Q: What is the target?

A: It is a mitochondrial glycoprotein family protein from Brassicales, or possibly one domain of it. The binder is an antibody Fv, with VH and VL each numbered sequentially. All structures and binding outcomes here are computed, and none has been measured.

Q: Here are the sequences.

Target: MRNKVNSLLKRGLKVVGDGMLLNIIQSELRHEISNPRFLGVETGKLGSFELDWDSPGNRDVVLRRRFDSGEEVVVSALLQQEPIDDDADDIAFPRGAVAKVCISKPSLSSVLQFDCRVLETGRGSSDFEIERAFYIRSLCGSSPNGGDFFSTLDLRLQDALKQYLTSKGISEGLTNYILCHLNKKEQEQYVNWLRKLESTVSHSLKQ

Starting binder: VH: EVQLVESGGGLVQPGKSLKLSCEASGFTFSKYQMHWVRQAPGRGLESVAYISSGGSSTKYADAVKGRFTVSRDNAKNLLFLQMNILKSEDTAMYYCARPQIINTYWGQGTMVTVSS VL: DIQMTQSPSSLPASLGDRVTINCQASQDINYYLNWYQQKPGKAPKLLIYYTDFLEDGVPSRFSGSGSGRDSSFTISSLESEDIGSYYCQQLRNVPFTFGPGTKLEIK

Folding the sequences together gives this model.
Amino acid sequence: MRNKVNSLLKRGLKVVGDGMLLNIIQSELRHEISNPRFLGVETGKLGSFELDWDSPGNRDVVLRRRFDSGEEVVVSALLQQEPIDDDADDIAFPRGAVAKVCISKPSLSSVLQFDCRVLETGRGSSDFEIERAFYIRSLCGSSPNGGDFFSTLDLRLQDALKQYLTSKGISEGLTNYILCHLNKKEQEQYVNWLRKLESTVSHSLKQ
Amino acid sequence: EVQLVESGGGLVQPGKSLKLSCEASGFTFSKYQMHWVRQAPGRGLESVAYISSGGSSTKYADAVKGRFTVSRDNAKNLLFLQMNILKSEDTAMYYCARPQIINTYWGQGTMVTVSS
Amino acid sequence: DIQMTQSPSSLPASLGDRVTINCQASQDINYYLNWYQQKPGKAPKLLIYYTDFLEDGVPSRFSGSGSGRDSSFTISSLESEDIGSYYCQQLRNVPFTFGPGTKLEIK
């Protein structure tokens, strides 16, 4: 009798443990799916950019715009790890992004690269900040110069470079697209992972 | 207790205008995108308009682009649909909706009849 | 805009039948699809959300499946109270478009 009772207690404890894990998973799923941000929120505007690379398994995206002159602008954007302040009720995008903006011209062997941060500036609004600017030459082979501390440049030059990127289509429409797309992709990946985990735990519990 | 109450429907002549209102209660209105959905008599459901939670972004069905304008007043918990240049095919029950994956809420609707 | 289609448009069925309604999207909608039941003169009622989750209070004879562009809705054993119109809706991108509907009738 004692061994039978101990066996039943172990099975009961195991069933409660698996059942509690399932409840926690289901609660997390319901929480994520109930979030207003989970719905198909407007994703900003690509404008003249094309989606060059987007993989559902990755946290990045590559956008490309080609001009009639043969000039190309390539944006490689990646979601930042650290979320924005959790207790802000007016945050539409929980995480910011980093973006590398590369501008090439067919008559030149060099590429101009800007390292940027993309951040929400108010609910549903966003902007970019240039952190570094590089002038990359294939023939030079040396480290990029003049871009390590963008904030130390003359303010008129800073404004001019910002407006230059804006003239290439790096504007609120695109920064909203980047933030919305990357944040939504990560949330979908998390929900899909939870669905698979739930299915696995539920199947084991029924066995 | 989420509630959505539409008003402003009625009989109107073609080419005229009408403004629908939806009063929301029981939730933080400013956190949710809002939609207008319509259903013509004997027909299916049709999305008409979308407005983002902050009001900065809108989208419209092709059939109403350029004629309808959606707006919101987050301080007063109000959603609006300004309908201009009304046509007979705009005759429908108009619903205010707060879509969500799990808890989509609908108003009771307000009827708009466009007839000469 | 994402175009939604639904088949069949009208479905006569007998009590106890297994009923299946199909829904197709013009582009990938992942799992962002809801199913609604509408009775005459009533607002739509949510039955299934996020492709295959059953709304609270909805009988277990209702189910959903699919992903990507193709989804289906099933009633395992038709009951008289199930008569009405059924709609799918994609919630992937605004505007959140509906399928044209399926009218379910007792034959």

Where does the binder sit?

A: It covers a hydrophobic patch formed by the target's helical L29, I33 and V191 and the loop residues P36, F38 and L39. Charged residues, including R30, K184, E188 and R195, line the edges.

Q: The first round combines VH S53E with VL N30M. In CDR-H2, S53 has no consistent contact, while N30 in CDR-L1 grazes the target's E188 and N192. What happens?

A: Computed binding goes up, and this becomes the baseline. VL M30 rests against E188, whereas VH E53 only brushes P36. Methionine's longer reach may help, though the edits are not tested separately.

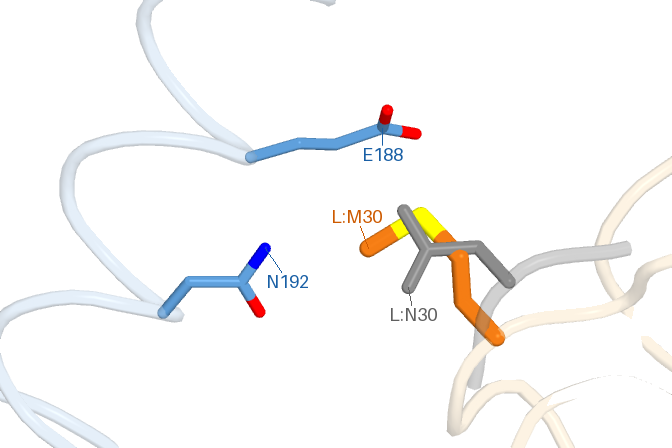
VL N30M beside E188 and N192, with the old side chain gray, the new one orange and target residues blue. These views use one predicted model apiece and draw its polar contacts as dashes; a bond that most other predictions lack is treated as absent in the text.

Q: What about VH Y32M with VL Y32F? The VH tyrosine lies against the target's P36, and the VL tyrosine contacts and hydrogen-bonds to E188.

A: The variant is a poorer predicted binder and is dropped. VH M32 still meets P36, and VL F32 touches F38 and E188. Phenylalanine lacks the hydroxyl for the hydrogen bond, which is a plausible cost.

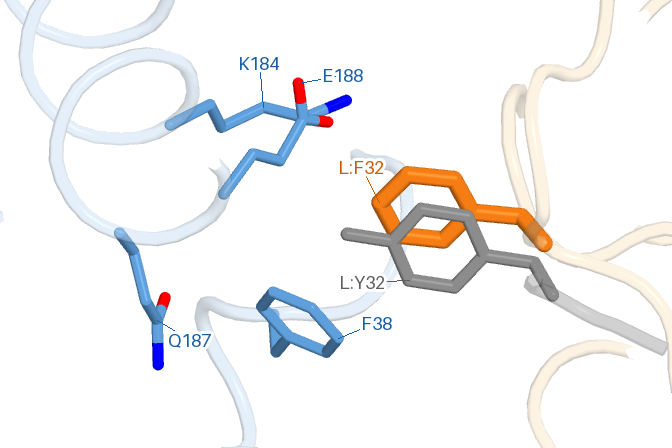
VL Y32F with the target's F38, K184, Q187 and E188.

Q: Next is VH I102S with VL N93E. In CDR-H3, I102 sits against the target's R30, I33 and S34, while N93 in CDR-L3 has no regular partner.

A: Computed binding is about the same, so the baseline stays. VH S102 hydrogen-bonds to S34, perhaps making up for lost packing, and VL E93 just reaches G40.

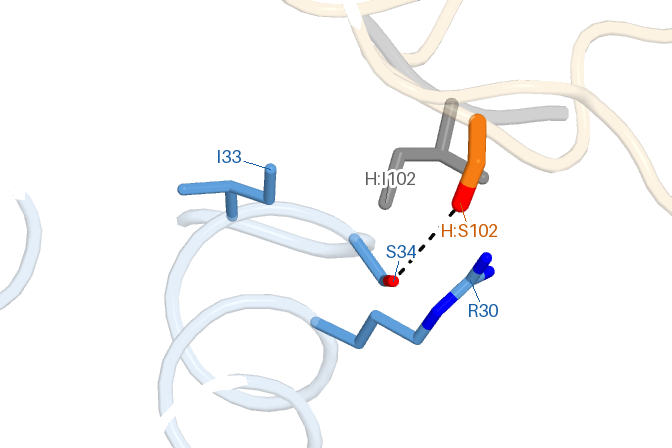
VH I102S near the target's R30, I33 and S34.

Q: Suppose VH I102S, at that same helix contact, comes with VL R92S instead. R92 forms a salt bridge with the target's E188.

A: This design is expected to be a stronger binder, and both edits carry forward. The pose shifts, leaving VH S102 lightly touching R30 and S34, and VL S92 grazing G40, V41 and K184. CDR-H2 gains hydrogen bonds from VH Y50 to R123 and VH S52 to D90, while VL M30 loses its packing on E188. Two smaller side chains may allow the binder to settle differently.

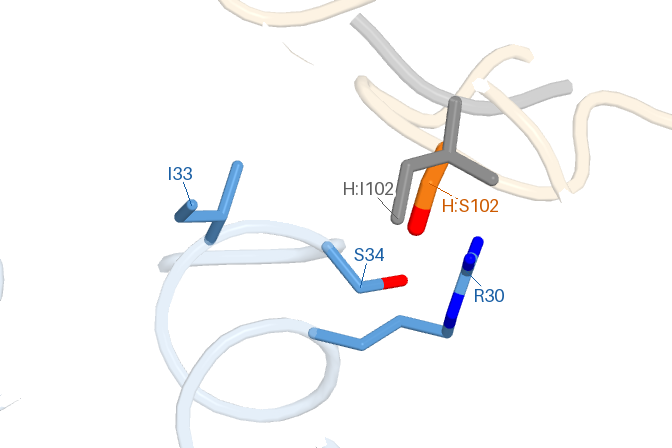
VH I102S and the target helix residues R30, I33 and S34.

Q: From that baseline, how does VL Y32N/Y49H fare? Y32 now lies against the target's F38 and K184 and hydrogen-bonds to Q187. Y49, a framework residue, touches I33.

A: Computed binding goes down sharply, and neither edit is kept. No reliable pose emerges, so the new contacts are unknown. Smaller, more polar side chains probably cover the hydrophobic patch less well.

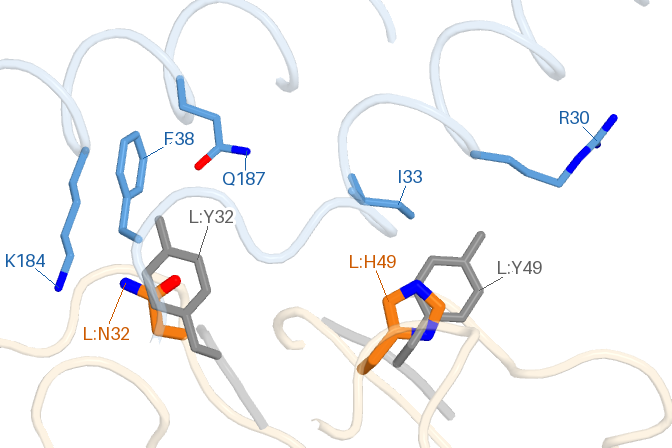
VL Y32N/Y49H with the target's R30, I33, F38, K184 and Q187.

Q: And VL Y32H/L54Y? That replaces the same tyrosine by F38, K184 and Q187, plus a CDR-L2 leucine with no lasting target contact.

A: The calculation strongly disfavors it, so the baseline holds. The binder's placement is again uncertain. Histidine may be too short to combine tyrosine's packing and hydrogen bond, although L54Y could also disturb its own loop.

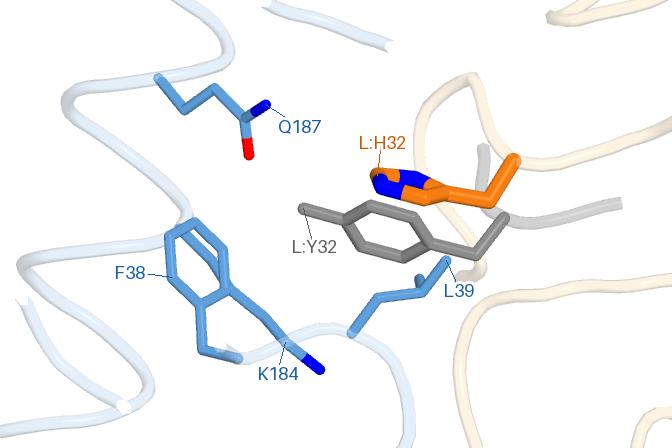
VL Y32H among the target's F38, L39, K184 and Q187.

Q: VL Y49F/D52T changes the tyrosine on the target's I33 and an aspartate that forms a salt bridge with R195. What is the result?

A: It is expected to be a weaker binder and is set aside. VL F49 keeps the I33 contact and adds R30, while VL T52 hydrogen-bonds to R195. Trading a charge pair for a neutral hydrogen bond is the likelier cost.

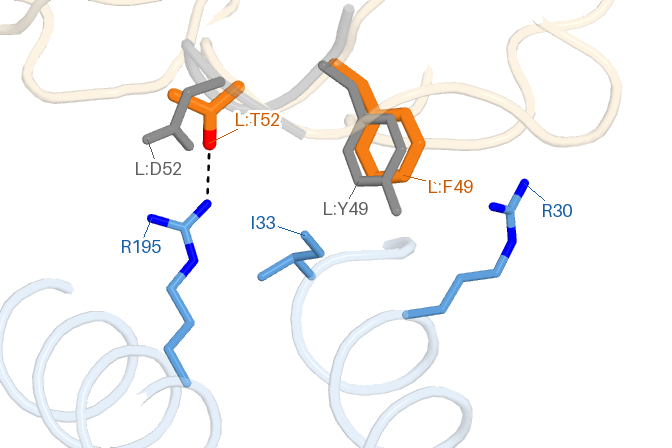
VL Y49F/D52T beside the target's R30, I33 and R195.

Q: Now take VH I101V with VL Y50R. I101 contacts the target's I33, S34, P36 and L39, with a backbone hydrogen bond to S34. VL Y50 also rests on I33.

A: This is a much poorer predicted binder, with no dependable pose, and it is discarded. Valine shortens a central hydrophobic side chain, and arginine puts charge beside I33. Either could be responsible.

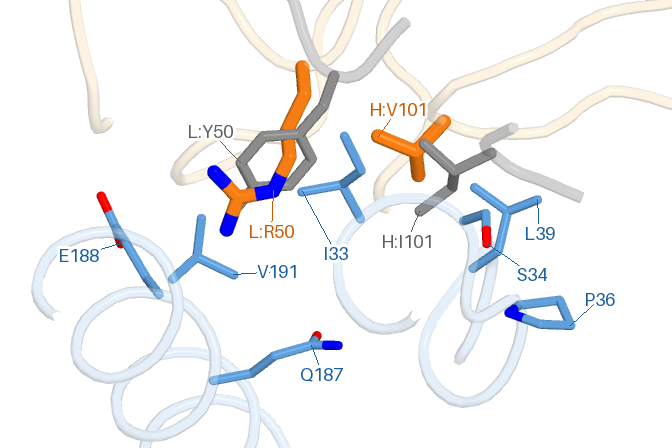
VL Y50R and VH I101V with target residues including I33, S34, P36, L39 and V191.

Q: What does VH S52N with VL Y32W do? S52 hydrogen-bonds to the target's D90, and Y32 is the tyrosine at F38, K184 and Q187.

A: Computed binding goes far down, leaving the baseline unchanged. The model cannot place the binder with confidence. A larger ring may not reproduce tyrosine's fit and hydroxyl position, but the VH edit clouds that inference.

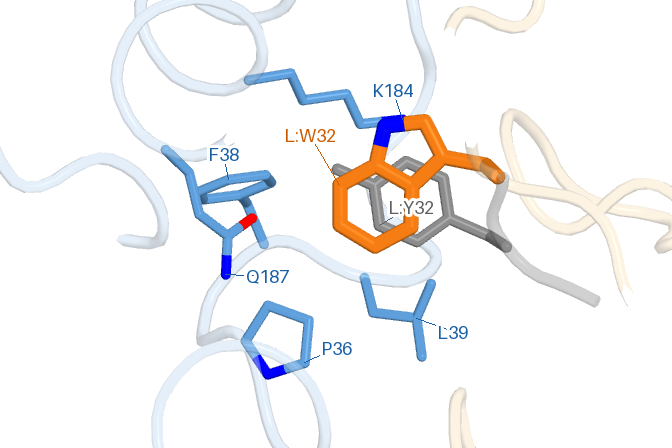
VL Y32W near the target's P36, F38, L39, K184 and Q187.

Q: Consider VL Y49K/D56F. Y49 touches the target's I33, and D56 makes a salt bridge with R30.

A: The pair is heavily disfavored by the calculation and is not retained. There is no trustworthy pose to inspect. Removing an acid and adding a lysine near the positive R30 would plausibly turn attraction into repulsion.

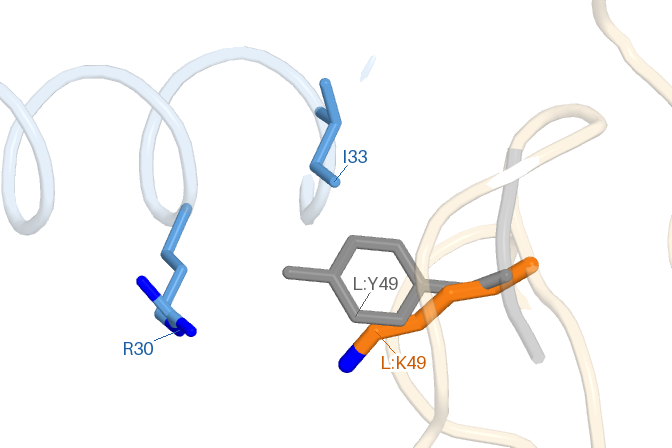
VL Y49K beside the target's R30 and I33.

Q: How about VH S102D with VL Y50K? S102 skims the target's R30 and S34, and VL Y50 covers I33.

A: The variant is expected to be a far weaker binder, so it is dropped. Its pose is unresolved. Both edits bring charge toward the helix, and lysine probably cannot replace the aromatic ring against I33.

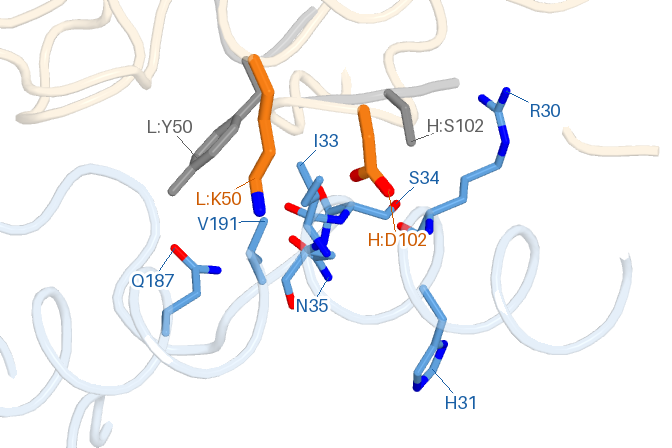
VL Y50K and VH S102D, overlaid on the baseline's pose, with target residues including R30, I33, S34 and V191.

Q: Then comes VH G54L with VL Y50W. The backbone of G54 hydrogen-bonds to the target's D90, and VL Y50 is again the ring on I33.

A: Computed binding goes down steeply, and the baseline stands. VL W50 contacts both I33 and V191, but VH L54 only grazes D89 and D90, and the hydrogen bonds to D90 from VH positions 52 and 54 disappear. Leucine may distort a turn that needs glycine, or tryptophan may fit less well despite its added contact.

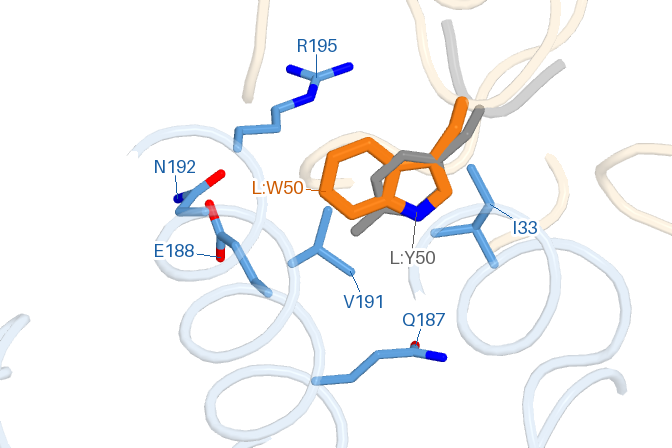
VL Y50W with target residues including I33, V191 and R195.

Q: What follows from VH S52N/I101S? S52 bonds to the target's D90, and I101 nestles among I33, S34, P36 and L39.

A: It is a poorer predicted binder and goes no further. VH N52 has no stable contact, and the bond from VH Y50 to R123 is lost. VH S101 touches S34 and hydrogen-bonds to the I33 backbone but no longer reaches P36 or L39. As with valine, reduced hydrophobic bulk may contribute.

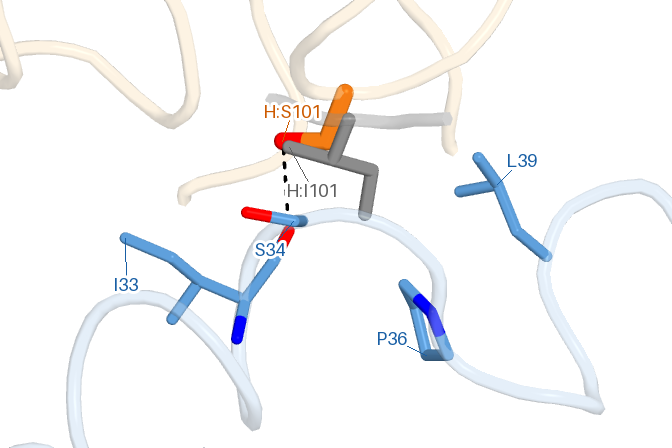
VH I101S with the target's I33, S34, P36 and L39.

Q: And VH P99L with VL N93E? In CDR-H3, P99 is in faint contact with the target's L39, while N93 now lies against E42.

A: The calculation favors this design, which becomes the baseline. VL E93 hydrogen-bonds to both the side chain and backbone of T43, which may outweigh the nearby negative charge of E42. VH S56 gains contact with D90, and VH S102 bonds to S34 through its backbone. VH L99 still only brushes L39, so its contacts do not explain the gain. The earlier round with N93E had a different pose and partner edit, so the credit cannot be assigned.

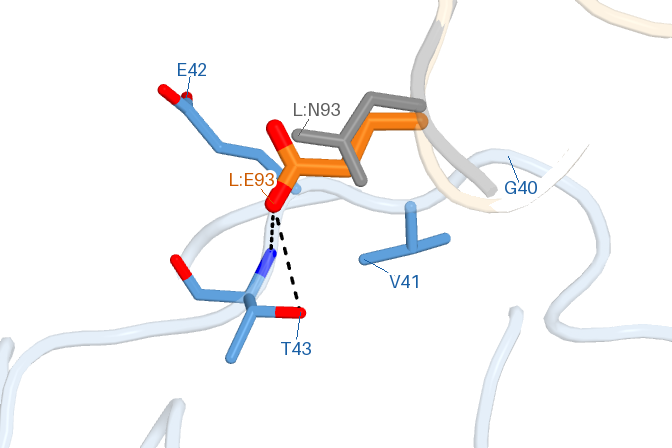
VL N93E beside the target's G40, V41, E42 and T43.

Q: Which design is best overall?

A: That one, carrying VH S53E/P99L/I102S and VL N30M/R92S/N93E. It is expected to be a much stronger binder than the start, and its interface is modelled with confidence.

Final binder: VH: EVQLVESGGGLVQPGKSLKLSCEASGFTFSKYQMHWVRQAPGRGLESVAYISEGGSSTKYADAVKGRFTVSRDNAKNLLFLQMNILKSEDTAMYYCARLQISNTYWGQGTMVTVSS VL: DIQMTQSPSSLPASLGDRVTINCQASQDIMYYLNWYQQKPGKAPKLLIYYTDFLEDGVPSRFSGSGSGRDSSFTISSLESEDIGSYYCQQLSEVPFTFGPGTKLEIK

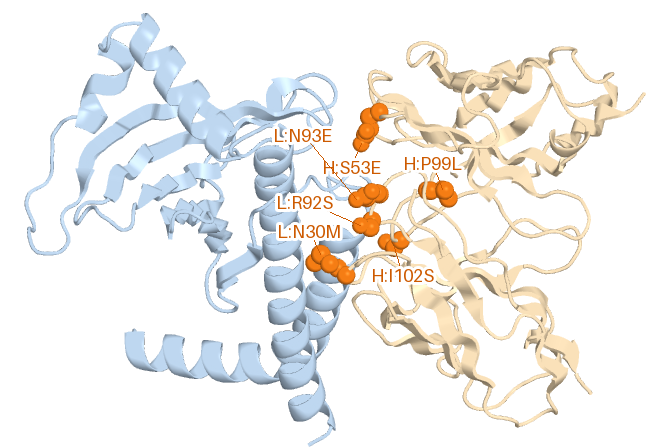
The final complex, with the target pale blue, the binder pale orange and side chains that differ from the start as orange spheres.

Q: What does this target want from a binder?

A: The predictions favor a hydrophobic center, with isoleucine at VH 101 against I33, P36 and L39, and the aromatic VL Y49, Y50 and F53 around I33. They also favor tyrosine at VL 32, where it both packs against F38 and hydrogen-bonds to Q187.

At the rim, the favored design pairs VL D52 with R195, VL D56 with R30, VH E53 with R123 and VH K59 with E42. Small residues at VH 52 and 54 to 56 hydrogen-bond to D90. Serines at VH 102 and VL 92 bond to S34 and K184, and VL E93 bonds to T43.

Since every round pairs two edits, the cautions for individual positions remain inferences. The predictions argue against placing charge beside I33, shrinking VH I101, replacing VL Y32 or Y50, removing the CDR-L2 acids, and adding bulk where CDR-H2 meets D90.